User: The target is a cyclic nucleotide-binding domain-containing protein from Bacteroidota.

Target sequence: MKRVLFFLGQLNDRDVEWMIHNGNKLELPAGYTLINKGECIDSLFIVLSGQLSVFSDSNNRDAIAKLEAGEIVGEMSFLESRPPSVSVVVTLPSVVYQISRDTISARMAENPEFRSNFYYALALFLSNRLRKTTDQLGYGNPEEEDLIDTNILDGVAQAGSRFGQILHRFSEV

Starting minibinder: EEDEEDEEDEEEEREEEILIYLEDSMRSLMALAELMAEDGIPPEIREVLLEDYLEAMEVIKRVEEEARS

Folding the sequences together gives this model.
Amino acid sequence: MKRVLFFLGQLNDRDVEWMIHNGNKLELPAGYTLINKGECIDSLFIVLSGQLSVFSDSNNRDAIAKLEAGEIVGEMSFLESRPPSVSVVVTLPSVVYQISRDTISARMAENPEFRSNFYYALALFLSNRLRKTTDQLGYGNPEEEDLIDTNILDGVAQAGSRFGQILHRFSEV
Amino acid sequence: EEDEEDEEDEEEEREEEILIYLEDSMRSLMALAELMAEDGIPPEIREVLLEDYLEAMEVIKRVEEEARS
Repeated sequence: MKRVLFFLGQLNDRDVEWMIHNGNKLELPAGYTLINKGECIDSLFIVLSGQLSVFSDSNNRDAIAKLEAGEIVGEMSFLESRPPSVSVVVTLPSVVYQISRDTISARMAENPEFRSNFYYALALFLSNRLRKTTDQLGYGNPEEEDLIDTNILDGVAQAGSRFGQILHRFSEV
Repeated sequence: EEDEEDEEDEEEEREEEILIYLEDSMRSLMALAELMAEDGIPPEIREVLLEDYLEAMEVIKRVEEEARS
């Protein structure tokens, strides 16, 4: 939940409007494999509702992470042009928002403000993922997420209110 | 007992899988930081990113040391 707040909350209204007009909403059933380990992907996905699970092997035995509304999928291939090291499978019926890598790249090339906001949002998302993952190893504390610098905390609070508004607009309520 | 040993082996396997995921995430963050270098990273955000990255590195070292013992 909070990780989505970092990403979407850093995008201004113009950036959000652009994303809404340049992607596709997908309804995915439980059991659908969104990301296959080792297969490069050409899109970024934002979870709008439901639940997806991350697996390090193809037999999907035990999830190493769960992804819920507002979380992002596909950022590793987007950033590094390397195949994903994990599979991502829909575990509860879900709705995701898809925007192609080429579409995002074209926007970043023509709009430096969007590029800065987008990269900054991804950085906060990835940083939060590091904290969540270290917590799974027994060294993190989810409550320590509230110990972020006051400037970051202001962005988190703002992003929380803004996330609800953005998610509503993507979902066509 | 064998049940306890089997459970410990499965936990170590899952731990290794999570470590790989953590390392991949750290690599992505470093790649992103390089992309942002031209635009500049605000100092307060840079400190948060660095703190989280270094903490993840320390966790990896501790897990690997404990696995060796």

Advisor: Every structure and every effect on binding here comes from computation, not experiment.

User: The first step puts glycine in place of the binder's Glu13, which forms a salt bridge with target Arg61, and phenylalanine in place of Ile18, which packs against target Ile64, Gln136 and Leu137. Does that push predicted affinity up or down?

Advisor: Down, and the model cannot place the binder reliably. Glycine gives up the charge pair and may loosen the first helix, while phenylalanine may crowd its site. The starting design remains the reference, the best so far.

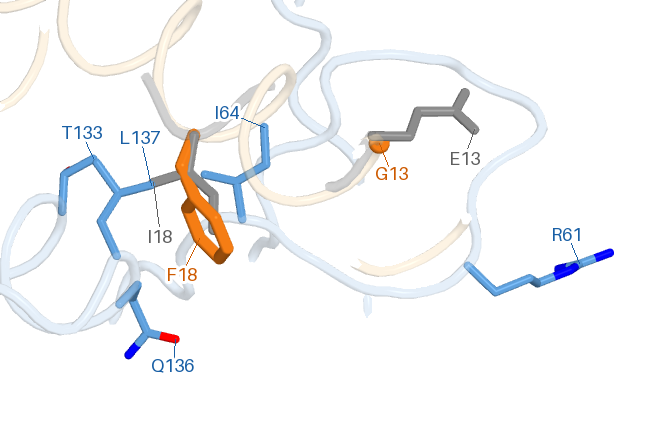
Positions 13 and 18 changing to glycine and phenylalanine near target Arg61, Ile64 and Leu137, with old side chains gray, new ones orange and target residues blue. Here and below, any dashes link polar atoms that lie close in one sampled model; a bond that most other predictions lack is treated as absent in the text.

User: Leu32, in the first helix, touches target Leu79, Tyr119, Leu122 and Ala123. Does modelled binding rise with valine in its place?

Advisor: Yes, it rises. Valine keeps all those partners except Leu122, so a shorter hydrophobic side chain may sit more comfortably in this patch. The Val32 design becomes the reference.

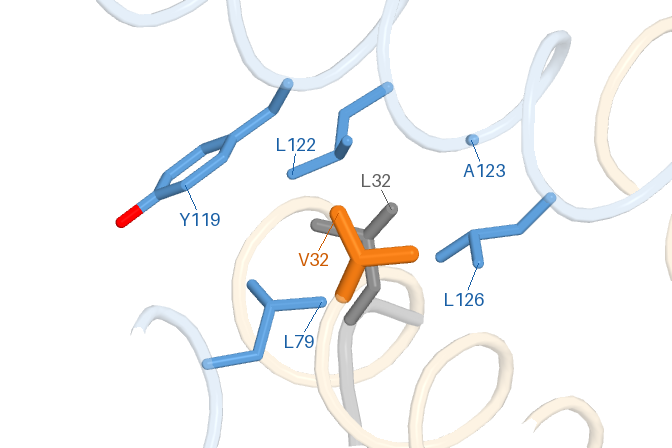
Valine in place of Leu32, beside target Leu79, Tyr119, Leu122 and Ala123.

User: Leu22 meets target Leu130, Thr133 and Thr134, and Leu29 meets target Ala123 and Leu126. Would isoleucine in place of Leu22 and tryptophan in place of Leu29 hurt how the binder sticks?

Advisor: Yes, they're predicted to hurt. Ile22 loses Leu130, and Trp29 trades Ala123 for Leu130. Binder Asp24 also loses a backbone hydrogen bond to target Arg82, suggesting that the new shapes nudge the helix. Neither is kept.

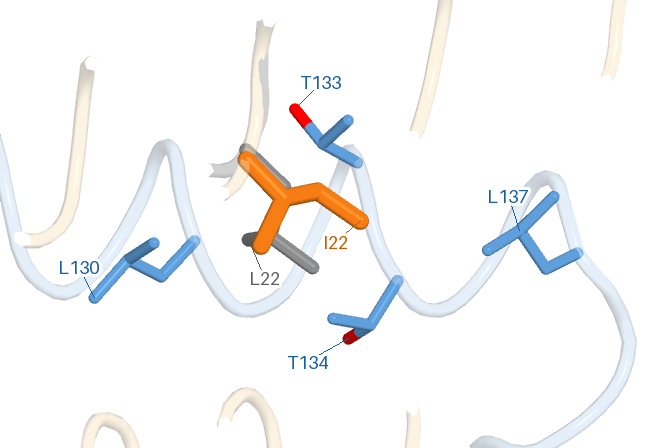
Isoleucine in place of Leu22, near target Leu130, Thr133 and Thr134.

User: In the second helix, Glu51 has no lasting contact, while Val59 rests on target Thr134 and Tyr139. Will asparagine in place of Glu51 and isoleucine in place of Val59 let the binder engage more strongly?

Advisor: No, less strongly, by prediction, so the reference stands. Asn51 makes no regular contact either, and Ile59 has the same partners as valine. The contacts don't explain the drop.

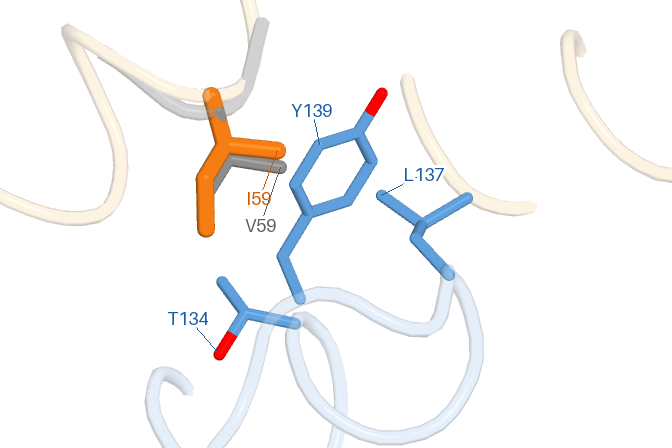
Isoleucine in place of Val59, near target Thr134, Leu137 and Tyr139.

User: Arg27 pairs with target Glu80 and lies against the like-charged Arg82; Glu55 has no consistent partner. Which way does affinity go with proline in place of Arg27 and glutamine in place of Glu55?

Advisor: Down in the prediction, with no dependable binding pose, and both are dropped. Proline removes the salt bridge and cannot donate the backbone hydrogen bond a helix needs, making it the likelier cause.

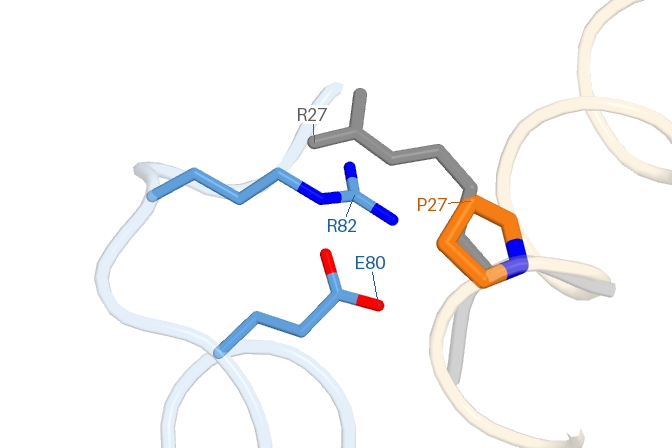
Proline in place of Arg27, beside target Glu80 and Arg82.

User: Asp39 forms a salt bridge with target Arg115, and Leu49 touches target Ala123. Does binding rise with asparagine in place of Asp39 and alanine in place of Leu49?

Advisor: No, computed binding stays about flat, and the reference is unchanged. Asn39 hydrogen-bonds to Arg115 and packs against it, while Ala49 falls out of contact. Binder Ile41 gains target Ser116 and Tyr119, so gains and losses may cancel.

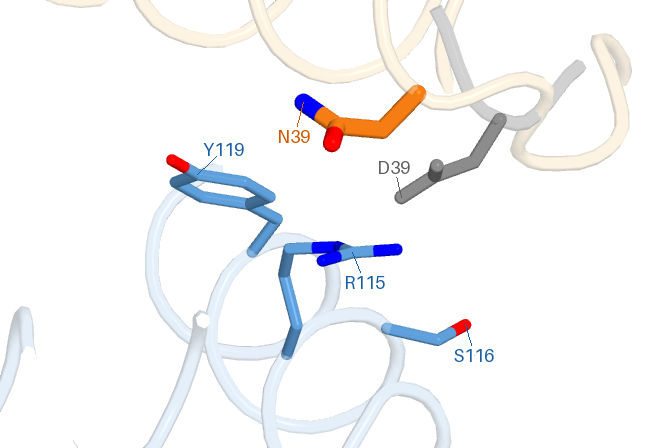
Asparagine in place of Asp39, near target Arg115, Ser116 and Tyr119.

User: Would asparagine in place of Leu22 and leucine in place of Glu51 hurt? Leu22 still lies on target Leu130, Thr133 and Thr134, and Glu51 has no stable contact.

Advisor: Yes, they're predicted to hurt badly, and no trustworthy pose emerges. A polar amide probably suits Leu22's largely nonpolar site poorly, though position 51 may contribute. Neither carries forward.

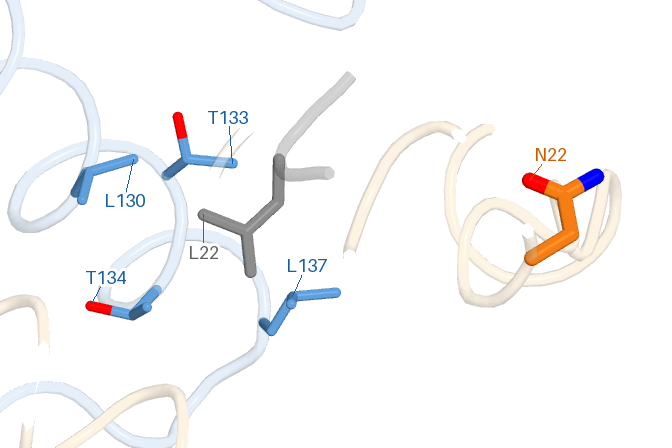
Asparagine in place of Leu22, overlaid on the reference pose near target Leu130, Thr133 and Thr134.

User: Ser25 touches target Arg129, and Leu29 touches target Ala123 and Leu126. Will glutamate in place of Ser25 and tyrosine in place of Leu29 strengthen engagement?

Advisor: No, the model expects it to weaken. Glu25 stays against Arg129 and hydrogen-bonds to target Thr133; Tyr29 contacts target Leu126, Ser127 and Leu130. But binder Tyr21 loses its hold on Arg129, and Leu22 loses Leu130. The larger side chains seem to displace useful neighbors, and the reference stays.

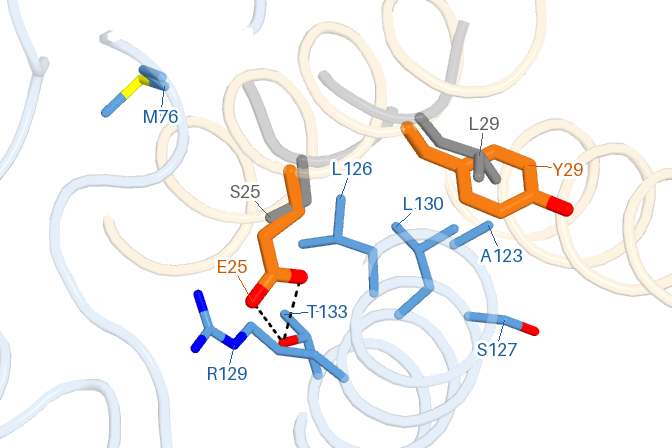
Glutamate in place of Ser25 and tyrosine in place of Leu29, near target Leu126, Arg129, Leu130 and Thr133.

User: Ser28 has a backbone hydrogen bond with target Glu80 and touches target Leu126. Pro42, in the loop between the helices, has no steady partner. Do glutamine in place of Ser28 and histidine in place of Pro42 move affinity up or down?

Advisor: Up, by a large predicted margin. Gln28 hydrogen-bonds to both Glu80 and target Arg129 while keeping Leu126. His42 hydrogen-bonds to target Ser116 and packs against it and Tyr120. Their added reach plausibly outweighs binder Asp24's lost contacts with target Met76 and Arg82, though the credit can't be divided. This is the new reference.

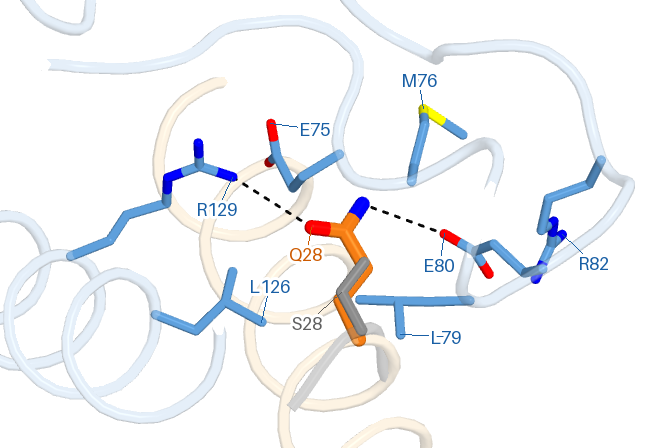
Glutamine in place of Ser28, among target Glu80, Leu126 and Arg129.

User: Ser25 sits against target Arg129, and Glu44 only grazes target Tyr120. Does binding rise with proline in place of Ser25 and histidine in place of Glu44?

Advisor: No, predicted binding falls steeply and the pose becomes uncertain. Proline probably distorts the first helix in the middle of its binding face, although histidine isn't tested alone. Both are discarded.

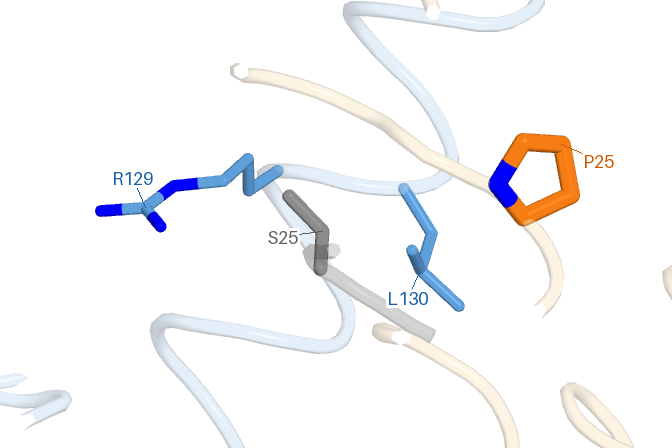
Proline in place of Ser25, overlaid on the reference pose beside target Arg129 and Leu130.

User: The loop's Ile41 packs against target Ser116 and Tyr119. Would tyrosine in its place hurt?

Advisor: Yes, it's predicted to hurt a great deal. Tyr41 keeps Ser116 but loses Tyr119, suggesting that the long ring cannot tuck in where isoleucine does. Ile41 stays.

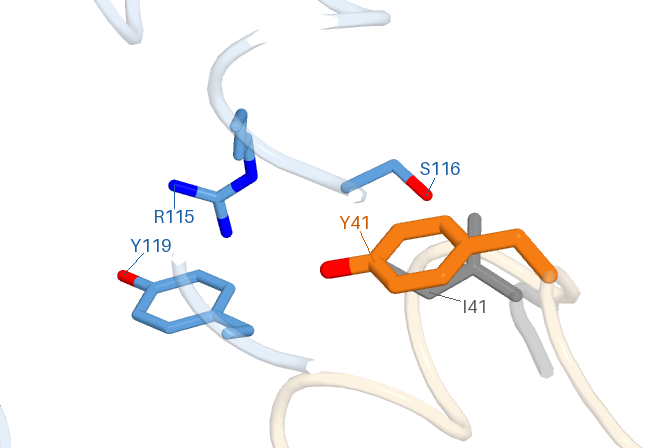
Tyrosine in place of Ile41, near target Arg115, Ser116 and Tyr119.

User: Leu29 now contacts target Ala123, Leu126 and Leu130, and Val59 contacts target Thr134, Leu137 and Tyr139. Will phenylalanine in place of Leu29 and leucine in place of Val59 give a stronger hold?

Advisor: No, a far weaker one in the model, so neither is kept. Leu59 retains valine's partners, but Phe29 loses Ala123. Binder Ile41 also loses target Tyr119, and His42 a hydrogen bond to target Ser116. All three aromatics at 29 accompany losses, hinting at too much bulk, but each comes with a second substitution.

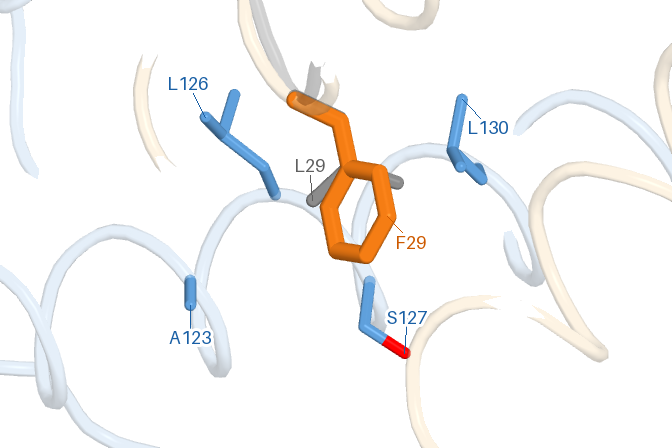
Phenylalanine in place of Leu29, near target Ala123, Leu126 and Leu130.

User: Arg14 hydrogen-bonds to the backbone of target Ala63, and Asp52 to target Ser127. Is affinity higher or lower with histidine in place of Arg14 and proline in place of Asp52?

Advisor: Lower, as computed. His14 rests on target Asp62 and Ile64, and Pro52 on target Arg131, but both hydrogen bonds vanish. Packing apparently doesn't replace them, and proline may strain the second helix. The reference holds.

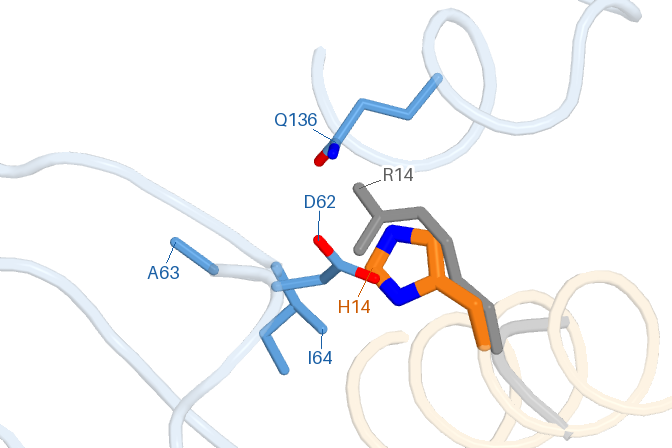
Histidine in place of Arg14, near target Asp62, Ala63 and Ile64.

User: Val63 touches target Tyr139. Does binding rise with leucine in its place?

Advisor: No, it is predicted to fall, so valine stays. Leu63 keeps Tyr139 and adds target Leu137, which leaves the decline unexplained by contacts.

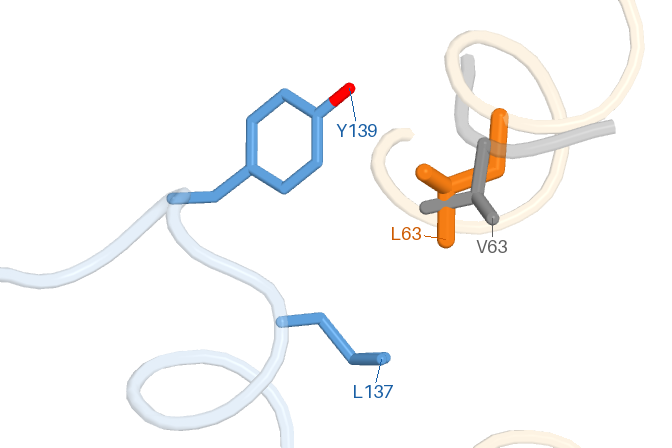
Leucine in place of Val63, beside target Leu137 and Tyr139.

User: Val32 packs against target Leu79, Tyr119 and Ala123, and Glu66 hydrogen-bonds to target Tyr139. Would alanine in place of Val32 and glutamine in place of Glu66 hurt?

Advisor: Yes, severely, the prediction says. Ala32 no longer reaches Tyr119, binder Ile41 loses it too, and Gln66 lets go of Tyr139. Alanine may underfill a site that valine suits, but the lost hydrogen bond could also matter. Both are set aside.

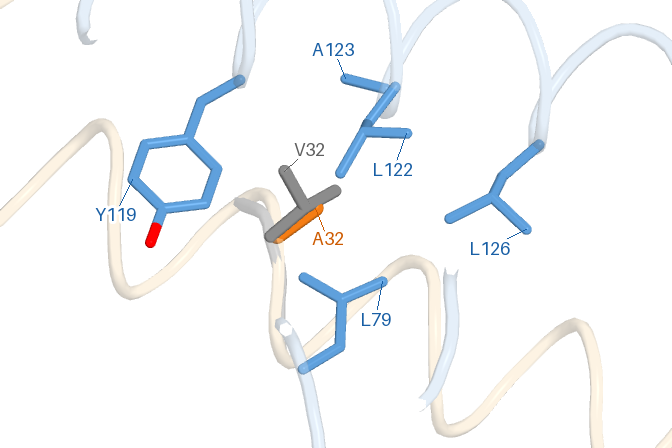
Alanine in place of Val32, near target Leu79, Tyr119 and Ala123.

User: Ile20 just brushes target Ser85, and Asp39 has its salt bridge with target Arg115. Will alanine in place of Ile20 and leucine in place of Asp39 let the binder engage more strongly?

Advisor: Yes, more strongly, in the model. Ala20 makes no persistent contact, while Leu39 packs against Arg115 and target Tyr119. Nonpolar packing may be worth more here than the charge pair, which fits asparagine's apparent tolerance earlier, though alanine could contribute. Both join the reference.

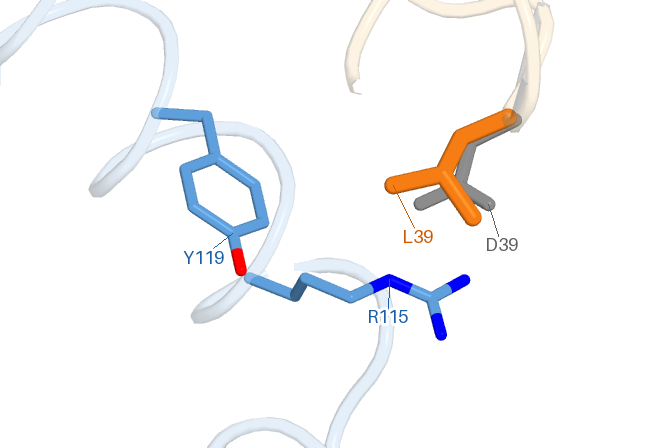
Leucine in place of Asp39, beside target Arg115 and Tyr119.

User: Which design comes out best, and what does this target want?

Advisor: The best carries Ala20, Gln28, Val32, Leu39 and His42: EEDEEDEEDEEEEREEEILAYLEDSMRQLMAVAELMAELGIHPEIREVLLEDYLEAMEVIKRVEEEARS

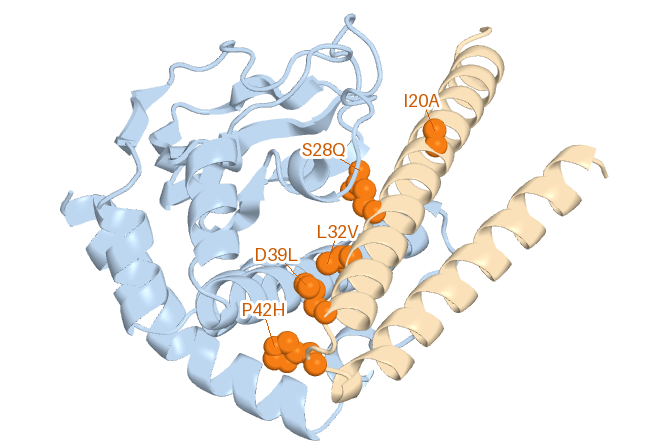
The final complex, with the target pale blue, the binder pale orange and side chains that differ from the start as orange spheres.

Its modelled interface is confident, and its predicted binding is far better than the starting design's.

The predictions favor moderately sized aliphatic side chains along the target's helical face. Binder Leu22 and Leu29 cover target Leu130 and Leu126; Val32, Leu39 and Ile41 gather around target Tyr119; and Val59 and Val63 meet target Tyr139. Binder Ile18 and Tyr21 add packing on target Ile64.

Around that core, they favor polar groups that reach their partners: binder Gln28 to target Glu80 and Arg129, His42 to Ser116, Arg14 to Ala63, Asp52 to Ser127 and Arg131, and Glu66 to Tyr139.

They disfavor prolines within the helices, aromatics at 18, 29 or 41, larger side chains at 59 or 63, isoleucine or asparagine at 22, and alanine at 32. Only valine at 32 and the warnings about 41 and 63 rest on single substitutions; the other comparisons involve pairs and are less certain.